Minibinder design against a BlaI/MecI/CopY family transcriptional regulator

The binder covered a patch near the start of the target chain, formed by two helices and the loop between them, where small and aliphatic side chains lay among acidic ones. The target was a BlaI/MecI/CopY family transcriptional regulator from an Acidimicrobiales bacterium, and the binder was a helical minibinder of 71 residues. All structures and changes in binding here came from computation, not experiment.

Target sequence: MGALEKAVMDVVWTDGGWMAPGEVHALLASERGLAYTTVTTVMVRLFDKGRLERRKDGRAFAYHPTSTRTEWAAAQMDQALGAVVDRRSTLTHFLDRLDDADRTQIRRMLIAKEHS

Starting binder: SREEREREIRRVQQDIRYAERVLKRLLRAAAEDAARGGGSEEARIRRRRIRGLKEYLRRLRRRLRELLASQ

The predicted pose of the binder on its target:
Amino acid sequence: MGALEKAVMDVVWTDGGWMAPGEVHALLASERGLAYTTVTTVMVRLFDKGRLERRKDGRAFAYHPTSTRTEWAAAQMDQALGAVVDRRSTLTHFLDRLDDADRTQIRRMLIAKEHS
Amino acid sequence: SREEREREIRRVQQDIRYAERVLKRLLRAAAEDAARGGGSEEARIRRRRIRGLKEYLRRLRRRLRELLASQ
């Protein structure tokens, strides 16, 4: 996902409601010097990719994310794992990079799944 | 040109209306943050966005006054 696409998604995920492109543009304008049409183009592209849904709001569209930030992050992790040949080595490297708190939490979650 | 100025006035007015709508939603959400203690990362992001949007609105309102004064 490109940098502007990520910025738009971060805005809509944080808002939690339906947003017009002008509203997204207002939040981004102080940071990025972006044209309104650039923001609209990115939001249409995200809609075409299935990352945003939209509904008519008068003569324009309002947009809403199709998944939560957490759901999207989990899908990215799954996709990354599915792209490797050596899944075991990949998981080992991932677990080695975790701090102790995260590692403990993952262990608890795995034990719970084994007993379900 | 006069036509370009009039188009810019309308564009700035619309930008103000959009920014005001977003600010209103953020202020409502910030009041809810305060009711919950106000310490979450989401609350901190919201406060930062409120400050930035207020500054942006001040710039837009100043720009609008300049455009209207030059008519």
């Amino acid at each position: 996902m490109g940098a502007l696409e990520k910025a738009v998604m971060d805005v809509v995920w944080t808002d939690g409601g339906w947003m017009a492109p002008g509203e997204v543009h207002a939040l981004l304008a102080s940071e990025r010097g972006l044209a309104y049409t650039t923001v609209t183009t990115v939001m249409v592209r995200l809609f075409d990719k299935g990352r945003l849904e939209r509904r008519k709001d008068g003569r324009a569209f309002a947009y809403h994310p199709t998944s939560t930030r957490t759901e999207w992050a989990a899908a990215q992790m799954d996709q990354a794992l599915g792209a490797v040949v050596d899944r075991r080595s990949t998981l080992t490297h991932f677990l080695d990079r975790l701090d102790d708190a995260d590692r403990t939490q993952i262990r608890r979650m795995l034990i719970a799944k084994e007993h379900s | 040109s006069r036509e370009e100025r009039e188009r810019e006035i309308r564009r700035v007015q619309q930008d103000i209306r959009y920014a005001e709508r977003v600010l209103k939603r953020l202020l409502r959400a910030a009041a809810e943050d305060a009711a919950r203690g106000g310490g979450s990362e989401e609350a901190r992001i919201r406060r930062r966005r409120i400050r930035g949007l207020k500054e942006y609105l001040r710039r837009l309102r100043r720009r609008l006054r300049e455009l209207l004064a030059s008519q």

In the starting model, the binder's first helix placed Tyr18 and Val22 against the target's Gly22, Glu23 and Leu27, while its Arg21 and Arg25 paired with target carboxylates. The second helix contributed Arg49, Leu53 and Tyr56, which together spanned the target's Val11, Thr14, Ala26, Leu27 and Ala29. Each trial edited the baseline, meaning the best design so far, and was compared with it.

Trial 1. I45T was predicted to diminish binding greatly. Ile45, on the binder's second helix, had no stable contact with the target, yet the threonine variant could not be placed with confidence. The contacts did not explain this loss.

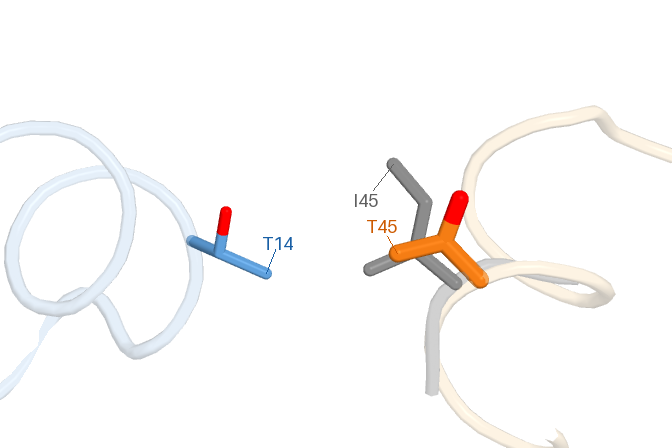
I45T overlaid on the baseline pose near target Thr14, with the old side chain gray, the new one orange and target residues blue. Each close-up shows one of several predicted models, with close polar atoms joined by dashes; the text goes by what most predictions agree on, which may be fewer bonds.

Trial 2. With Y18F, the binder was much less likely to bind, by the model. Tyr18, on its first helix, had rested against the target's Gly22 and Glu23. Phenylalanine keeps the ring and lacks only the hydroxyl, but no reliable complex emerged, and no hydrogen bond from that hydroxyl had been seen to account for this.

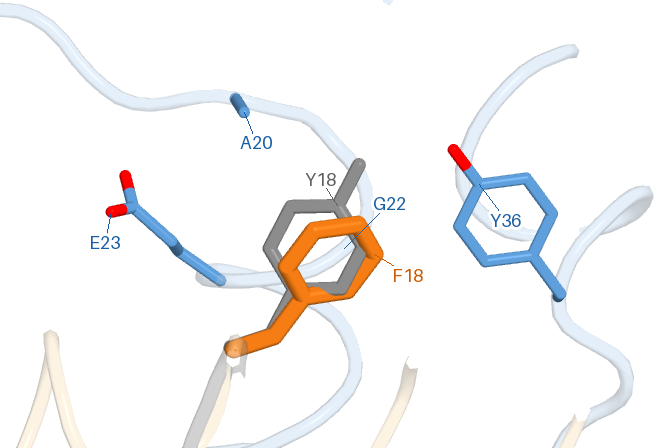
Y18F overlaid on the baseline pose, with target Ala20, Gly22, Glu23 and Tyr36.

Trial 3. R59L brought a large predicted loss. The binder's Arg59, on the second helix, had only grazed target Ser30, and with leucine there the binding arrangement became uncertain. So faint a contact offered little explanation.

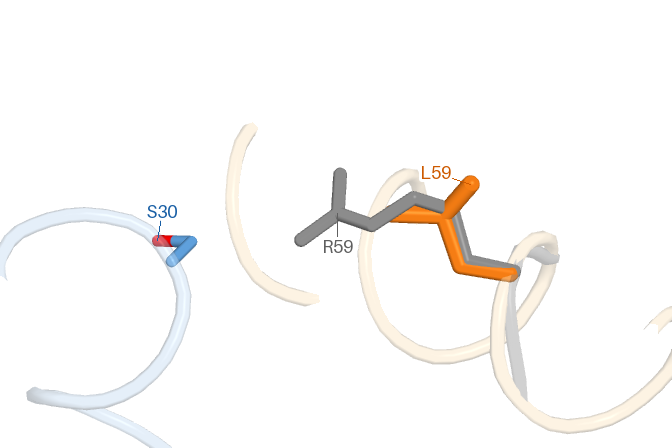
R59L superimposed on the baseline pose beside target Ser30.

Trial 4. V22N made predicted binding much weaker. Val22, on the binder's first helix, had nestled against the target's Glu23 and Leu27. The variant had no dependable placement, possibly because a polar amide is costly to bury beside a leucine.

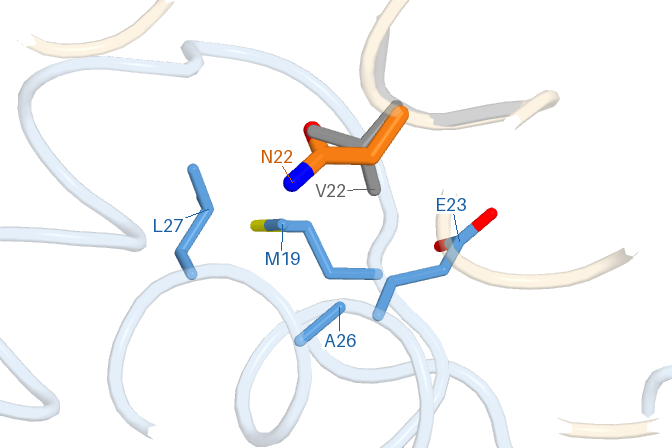
V22N overlaid on the baseline pose, with target Met19, Glu23, Ala26 and Leu27.

Trial 5. R21S and I45T together were predicted to diminish binding sharply. The binder's Arg21, on the first helix, had formed a salt bridge with target Glu23, which serine cannot do. The model found no convincing complex, but I45T alone had done the same, so the effect of R21S could not be separated.

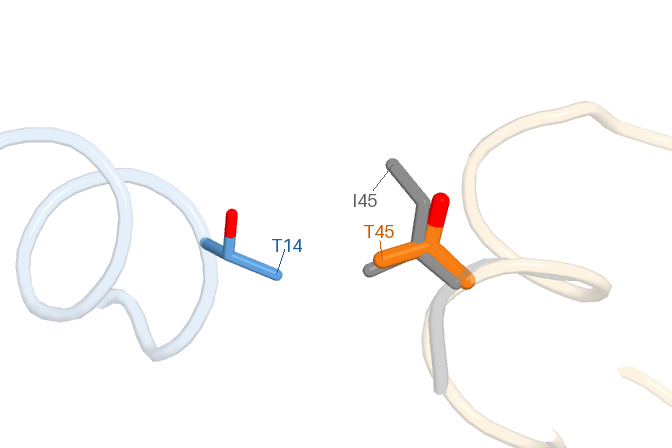
The I45T edit of this pair, superimposed on the baseline pose near target Thr14.

Trial 6. L26V left the binder far less likely to bind, by the model. Leu26, on its first helix, had just brushed the target's Leu27, and the valine variant could not be reliably positioned. Valine's shorter reach and lower helix propensity might have mattered, though the contacts gave little evidence.

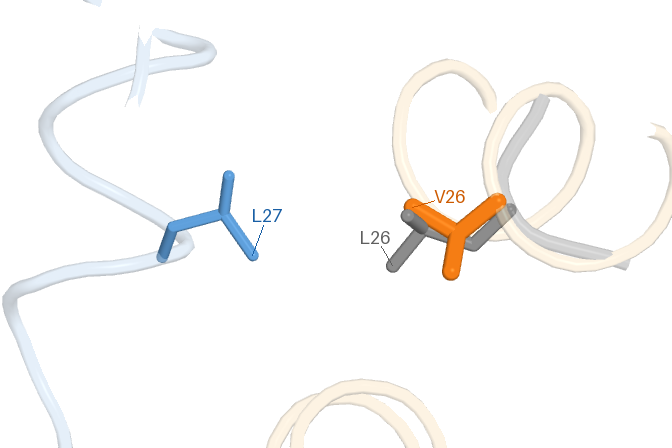
L26V overlaid on the baseline pose beside target Leu27.

Trial 7. R49L gave a predicted gain. The binder's Arg49 had lain across the target's Val11, Thr14 and Leu27, whereas leucine kept hold of Leu27 only. Since coverage shrank, the benefit may have come from replacing a flexible, charged side chain with a nonpolar one on a largely nonpolar patch. This design became the baseline.

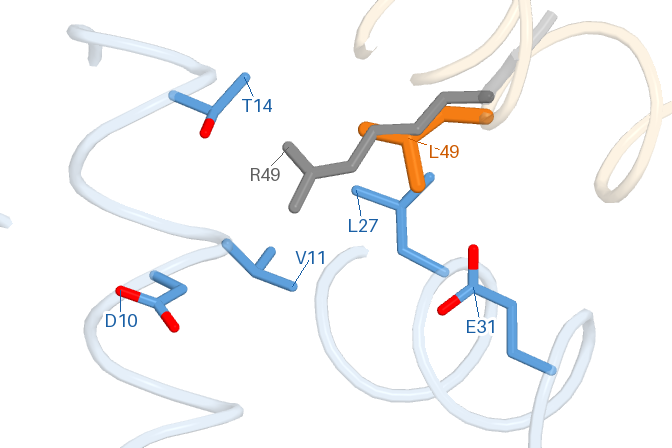
R49L with target Asp10, Val11, Thr14, Leu27 and Glu31.

Trial 8. R21S, now alone, produced a large predicted loss. Serine removed the binder's means of pairing with target Glu23 from this position, and the complex was no longer modelled with confidence. This suggested that the salt bridge from Arg21 helped hold the first helix in place.

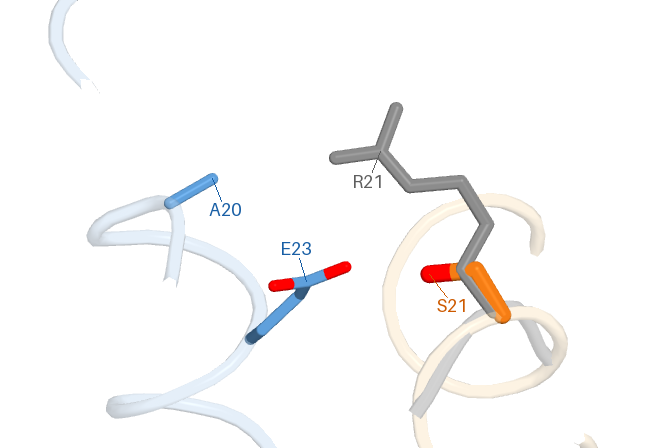
R21S superimposed on the baseline pose, with target Ala20 and Glu23.

Trial 9. Predicted binding was far weaker with Y18A and R25Q. In this baseline, the binder's Tyr18 covered the target's Ala20, Gly22 and Glu23, and its Arg25 formed salt bridges with target Asp15 and Glu23. The variant lacked both ring and charge and had no trustworthy placement. Either edit could have been responsible.

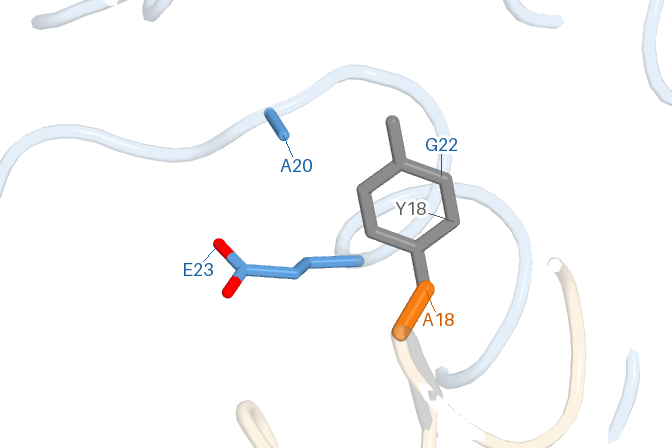
The Y18A edit overlaid on the baseline pose, with target Ala20, Gly22 and Glu23.

Trial 10. E6R with Y18R was predicted to diminish binding greatly. Binder position 6 made no lasting contact as either residue. Arg18 still met the target's Gly22 and Glu23 but lost Ala20, and the binder's Arg21 lost its salt bridge to Glu23, perhaps through competition between the arginines. Elsewhere, binder Arg46 gained contact with target Thr14, including a hydrogen bond to its backbone, and binder Leu49 reached target Val11. These additions evidently did not compensate.

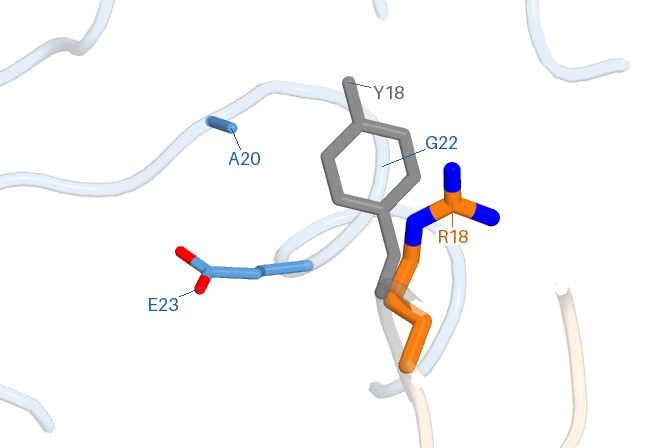
The Y18R edit with target Ala20, Gly22 and Glu23.

Trial 11. L26F and L49Y together were predicted to boost binding. Where the binder's Leu26 had only skimmed target Leu27, Phe26 lay against Thr14, Asp15 and Leu27. Binder Tyr49 retained Leu27, extended over Val11 and Thr14, and hydrogen-bonded to Asp10. The binder's Arg46 also gained a hydrogen bond to the Thr14 backbone. The rings probably filled this part of the interface better than the leucines, although neither edit could be credited alone. Both were carried into the new baseline.

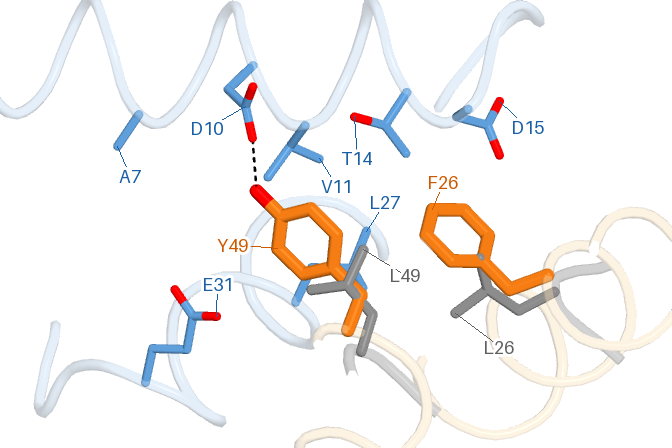
L26F and L49Y with target Ala7, Asp10, Val11, Thr14, Asp15, Leu27 and Glu31.

Trial 12. Y18F, repeated on this baseline, left predicted binding about the same. Phenylalanine covered the target's Ala20, Gly22 and Glu23 just as tyrosine had, and a salt bridge appeared between binder Glu42 and target Arg69. The hydroxyl thus seemed dispensable here, so the loss in trial 2 may have reflected a more fragile starting interface. The baseline kept Tyr18.

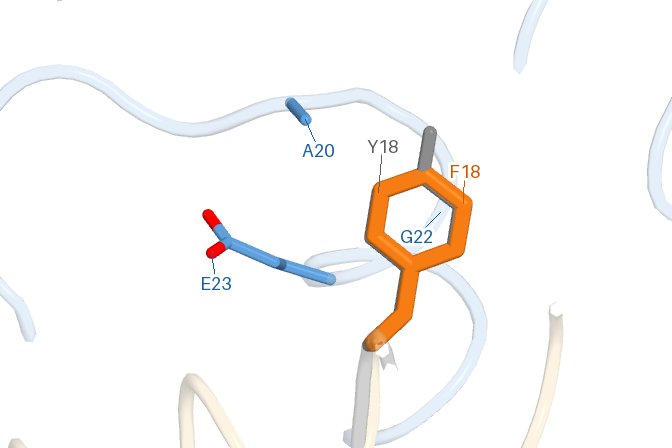
Y18F with target Ala20, Gly22 and Glu23.

Trial 13. F26Q with Y49M made the binder less likely to bind, by the model. Its Gln26 hydrogen-bonded to target Asp15 but gave up the ring's packing against Thr14, Asp15 and Leu27. Its Met49 still touched Thr14 and Leu27, but lost Val11 and the hydrogen bond to Asp10. The new polar contact apparently did not make up for removing the two rings.

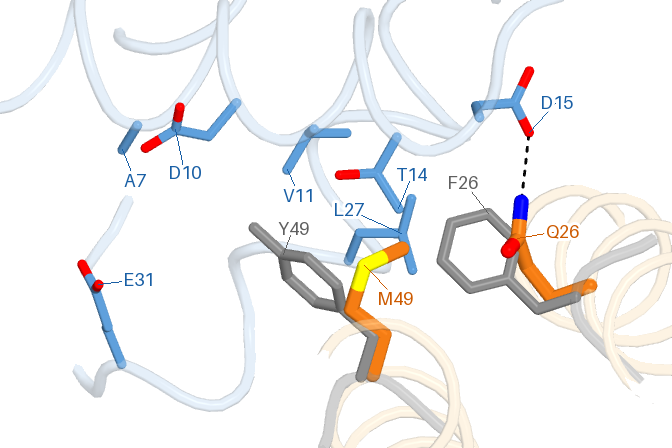
F26Q and Y49M with target Ala7, Asp10, Val11, Thr14, Asp15, Leu27 and Glu31.

Trial 14. R25Q alone caused a large predicted loss. The binder's Arg25 had bridged the target's Asp15 and Glu23, and with glutamine the model could not settle on a complex. A shorter, neutral side chain presumably could not satisfy those carboxylates, which may also have contributed in trial 9.

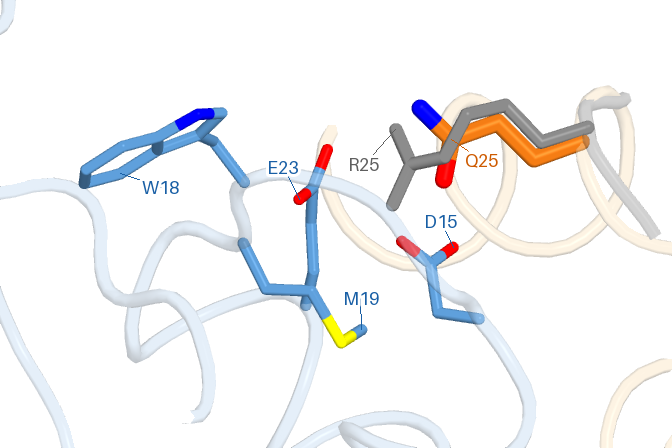
R25Q overlaid on the baseline pose, with target Asp15, Trp18, Met19 and Glu23.

Trial 15. Y49E made predicted binding much weaker. The binder's Glu49 retained contact with target Leu27 but lost Val11, Thr14 and the hydrogen bond to Asp10. It also put a negative charge close to target Glu31, so repulsion probably compounded the poorer packing.

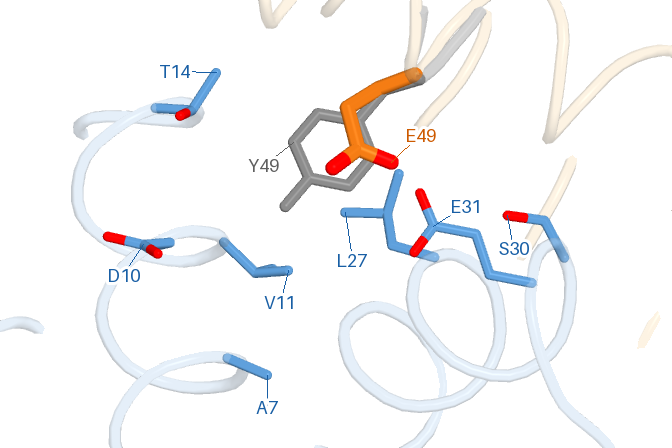
Y49E with target Ala7, Asp10, Val11, Thr14, Leu27, Ser30 and Glu31.

Trial 16. Y18M and A19W were together predicted to diminish binding severely. The binder's Tyr18 had lain over target Ala20, Gly22 and Glu23, while its Ala19 had only light contact with Ala26. The variant's position on the target was uncertain. Loss of the flat ring or crowding by tryptophan could each have been the cause.

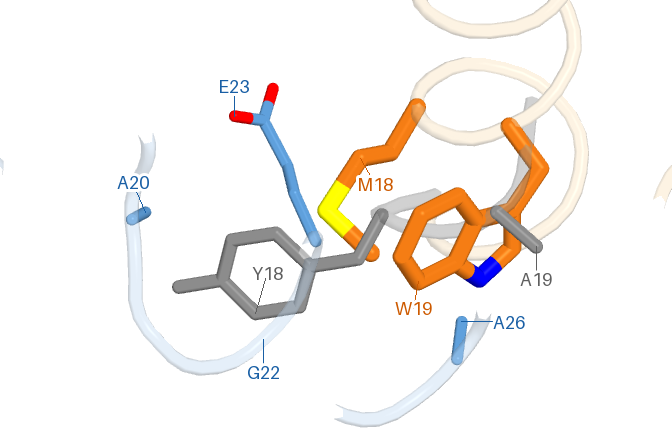
Y18M and A19W superimposed on the baseline pose, with target Ala20, Gly22, Glu23 and Ala26.

Trial 17. Y18D with Y49R gave a predicted loss. The binder's Asp18 touched only target Gly22, and its Arg49 kept Val11 and Leu27 but lost Thr14 and the hydrogen bond to Asp10. Target Thr14 also lost its contact with binder Phe26 and its backbone hydrogen bond from binder Arg46. Reduced coverage at both sites plausibly explained the result, with neither edit isolated.

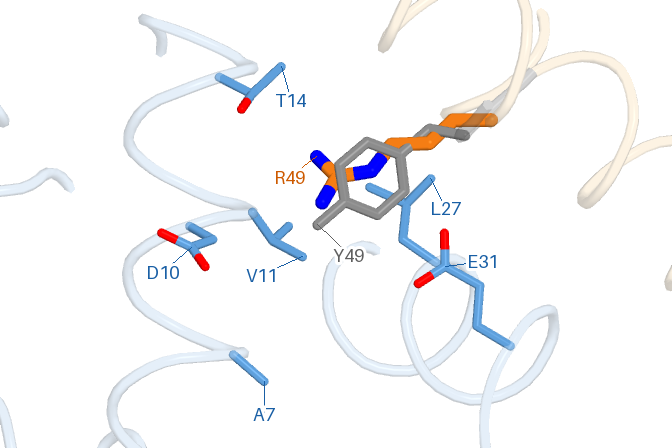
The Y49R edit with target Ala7, Asp10, Val11, Thr14, Leu27 and Glu31.

Trial 18. With F26N and G52Y, the binder was far less likely to bind, by the model. Asparagine replaced the ring that had covered target Thr14, Asp15 and Leu27, while tyrosine added bulk where the binder's Gly52, on the second helix, had just reached target Ser30. No credible complex resulted, perhaps through lost packing, crowding or both.

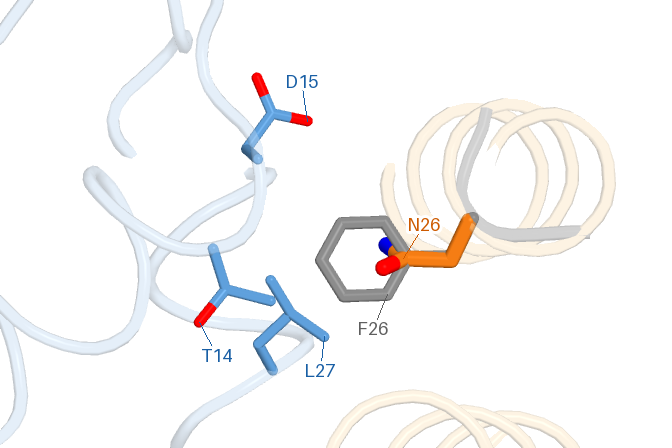
The F26N edit overlaid on the baseline pose, with target Thr14, Asp15 and Leu27.

Trial 19. I45T, tried again, left predicted binding essentially unchanged. Isoleucine and threonine alike only grazed the target's Asp10 and Thr14. As with Y18F, an edit that upset the starting design was tolerated here, suggesting a more robust interface. The baseline kept Ile45.

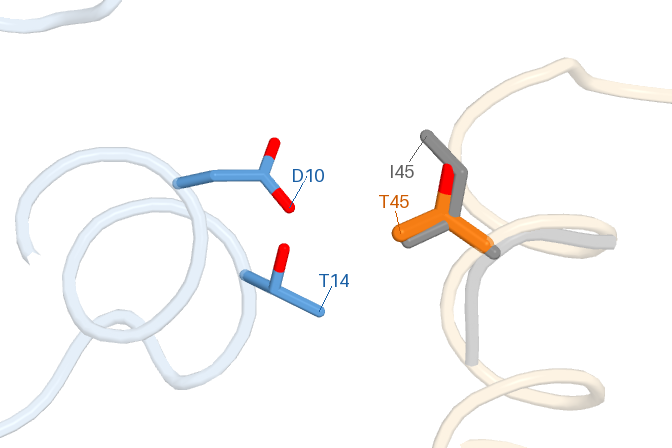
I45T with target Asp10 and Thr14.

The best design overall came from trial 11. It differed from the start by L26F and R49Y, the latter reached by way of leucine, and its predicted binding was much stronger, with a confidently modelled interface.

Final binder: SREEREREIRRVQQDIRYAERVLKRFLRAAAEDAARGGGSEEARIRRRYIRGLKEYLRRLRRRLRELLASQ

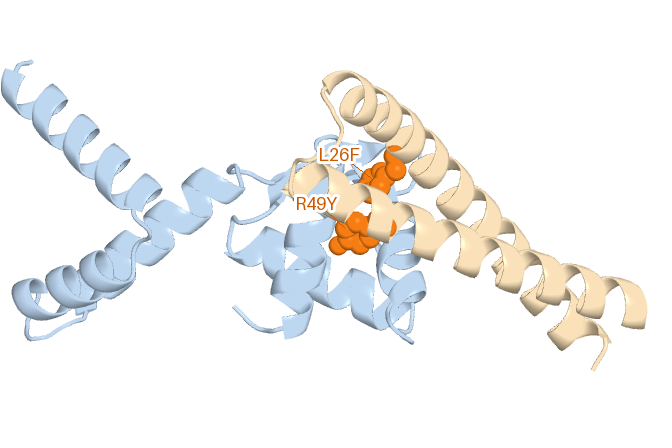
The final complex, with the target pale blue, the binder pale orange and the side chains that differ from the start as orange spheres.

Against this target, the predictions favored nonpolar packing around its Leu27, bordered by basic side chains for its carboxylates. Binder Phe26 and Tyr49, as a pair, covered the patch formed by target Val11, Thr14 and Leu27, with the tyrosine also hydrogen-bonding to Asp10. Binder position 22 suited a nonpolar valine, and position 18 an aromatic ring over target Ala20, Gly22 and Glu23, with phenylalanine matching tyrosine only in the improved design. Arginine was favored at binder position 21, facing Glu23, and at 25, facing Asp15 and Glu23. The final model also had binder Arg46 bonded to the Thr14 backbone, Arg48 paired with Glu31, and Leu53 and Tyr56 covering the stretch from Ala26 to Ser30, though these were never edited.

The predictions argued against neutralizing binder Arg21 or Arg25, putting asparagine at 22, or placing an acid at 49 near target Glu31. Smaller or polar residues at 26, nonaromatic ones at 18 and bulky ones at 19 or 52 also fared poorly, but mostly in paired edits, so those cautions were less certain.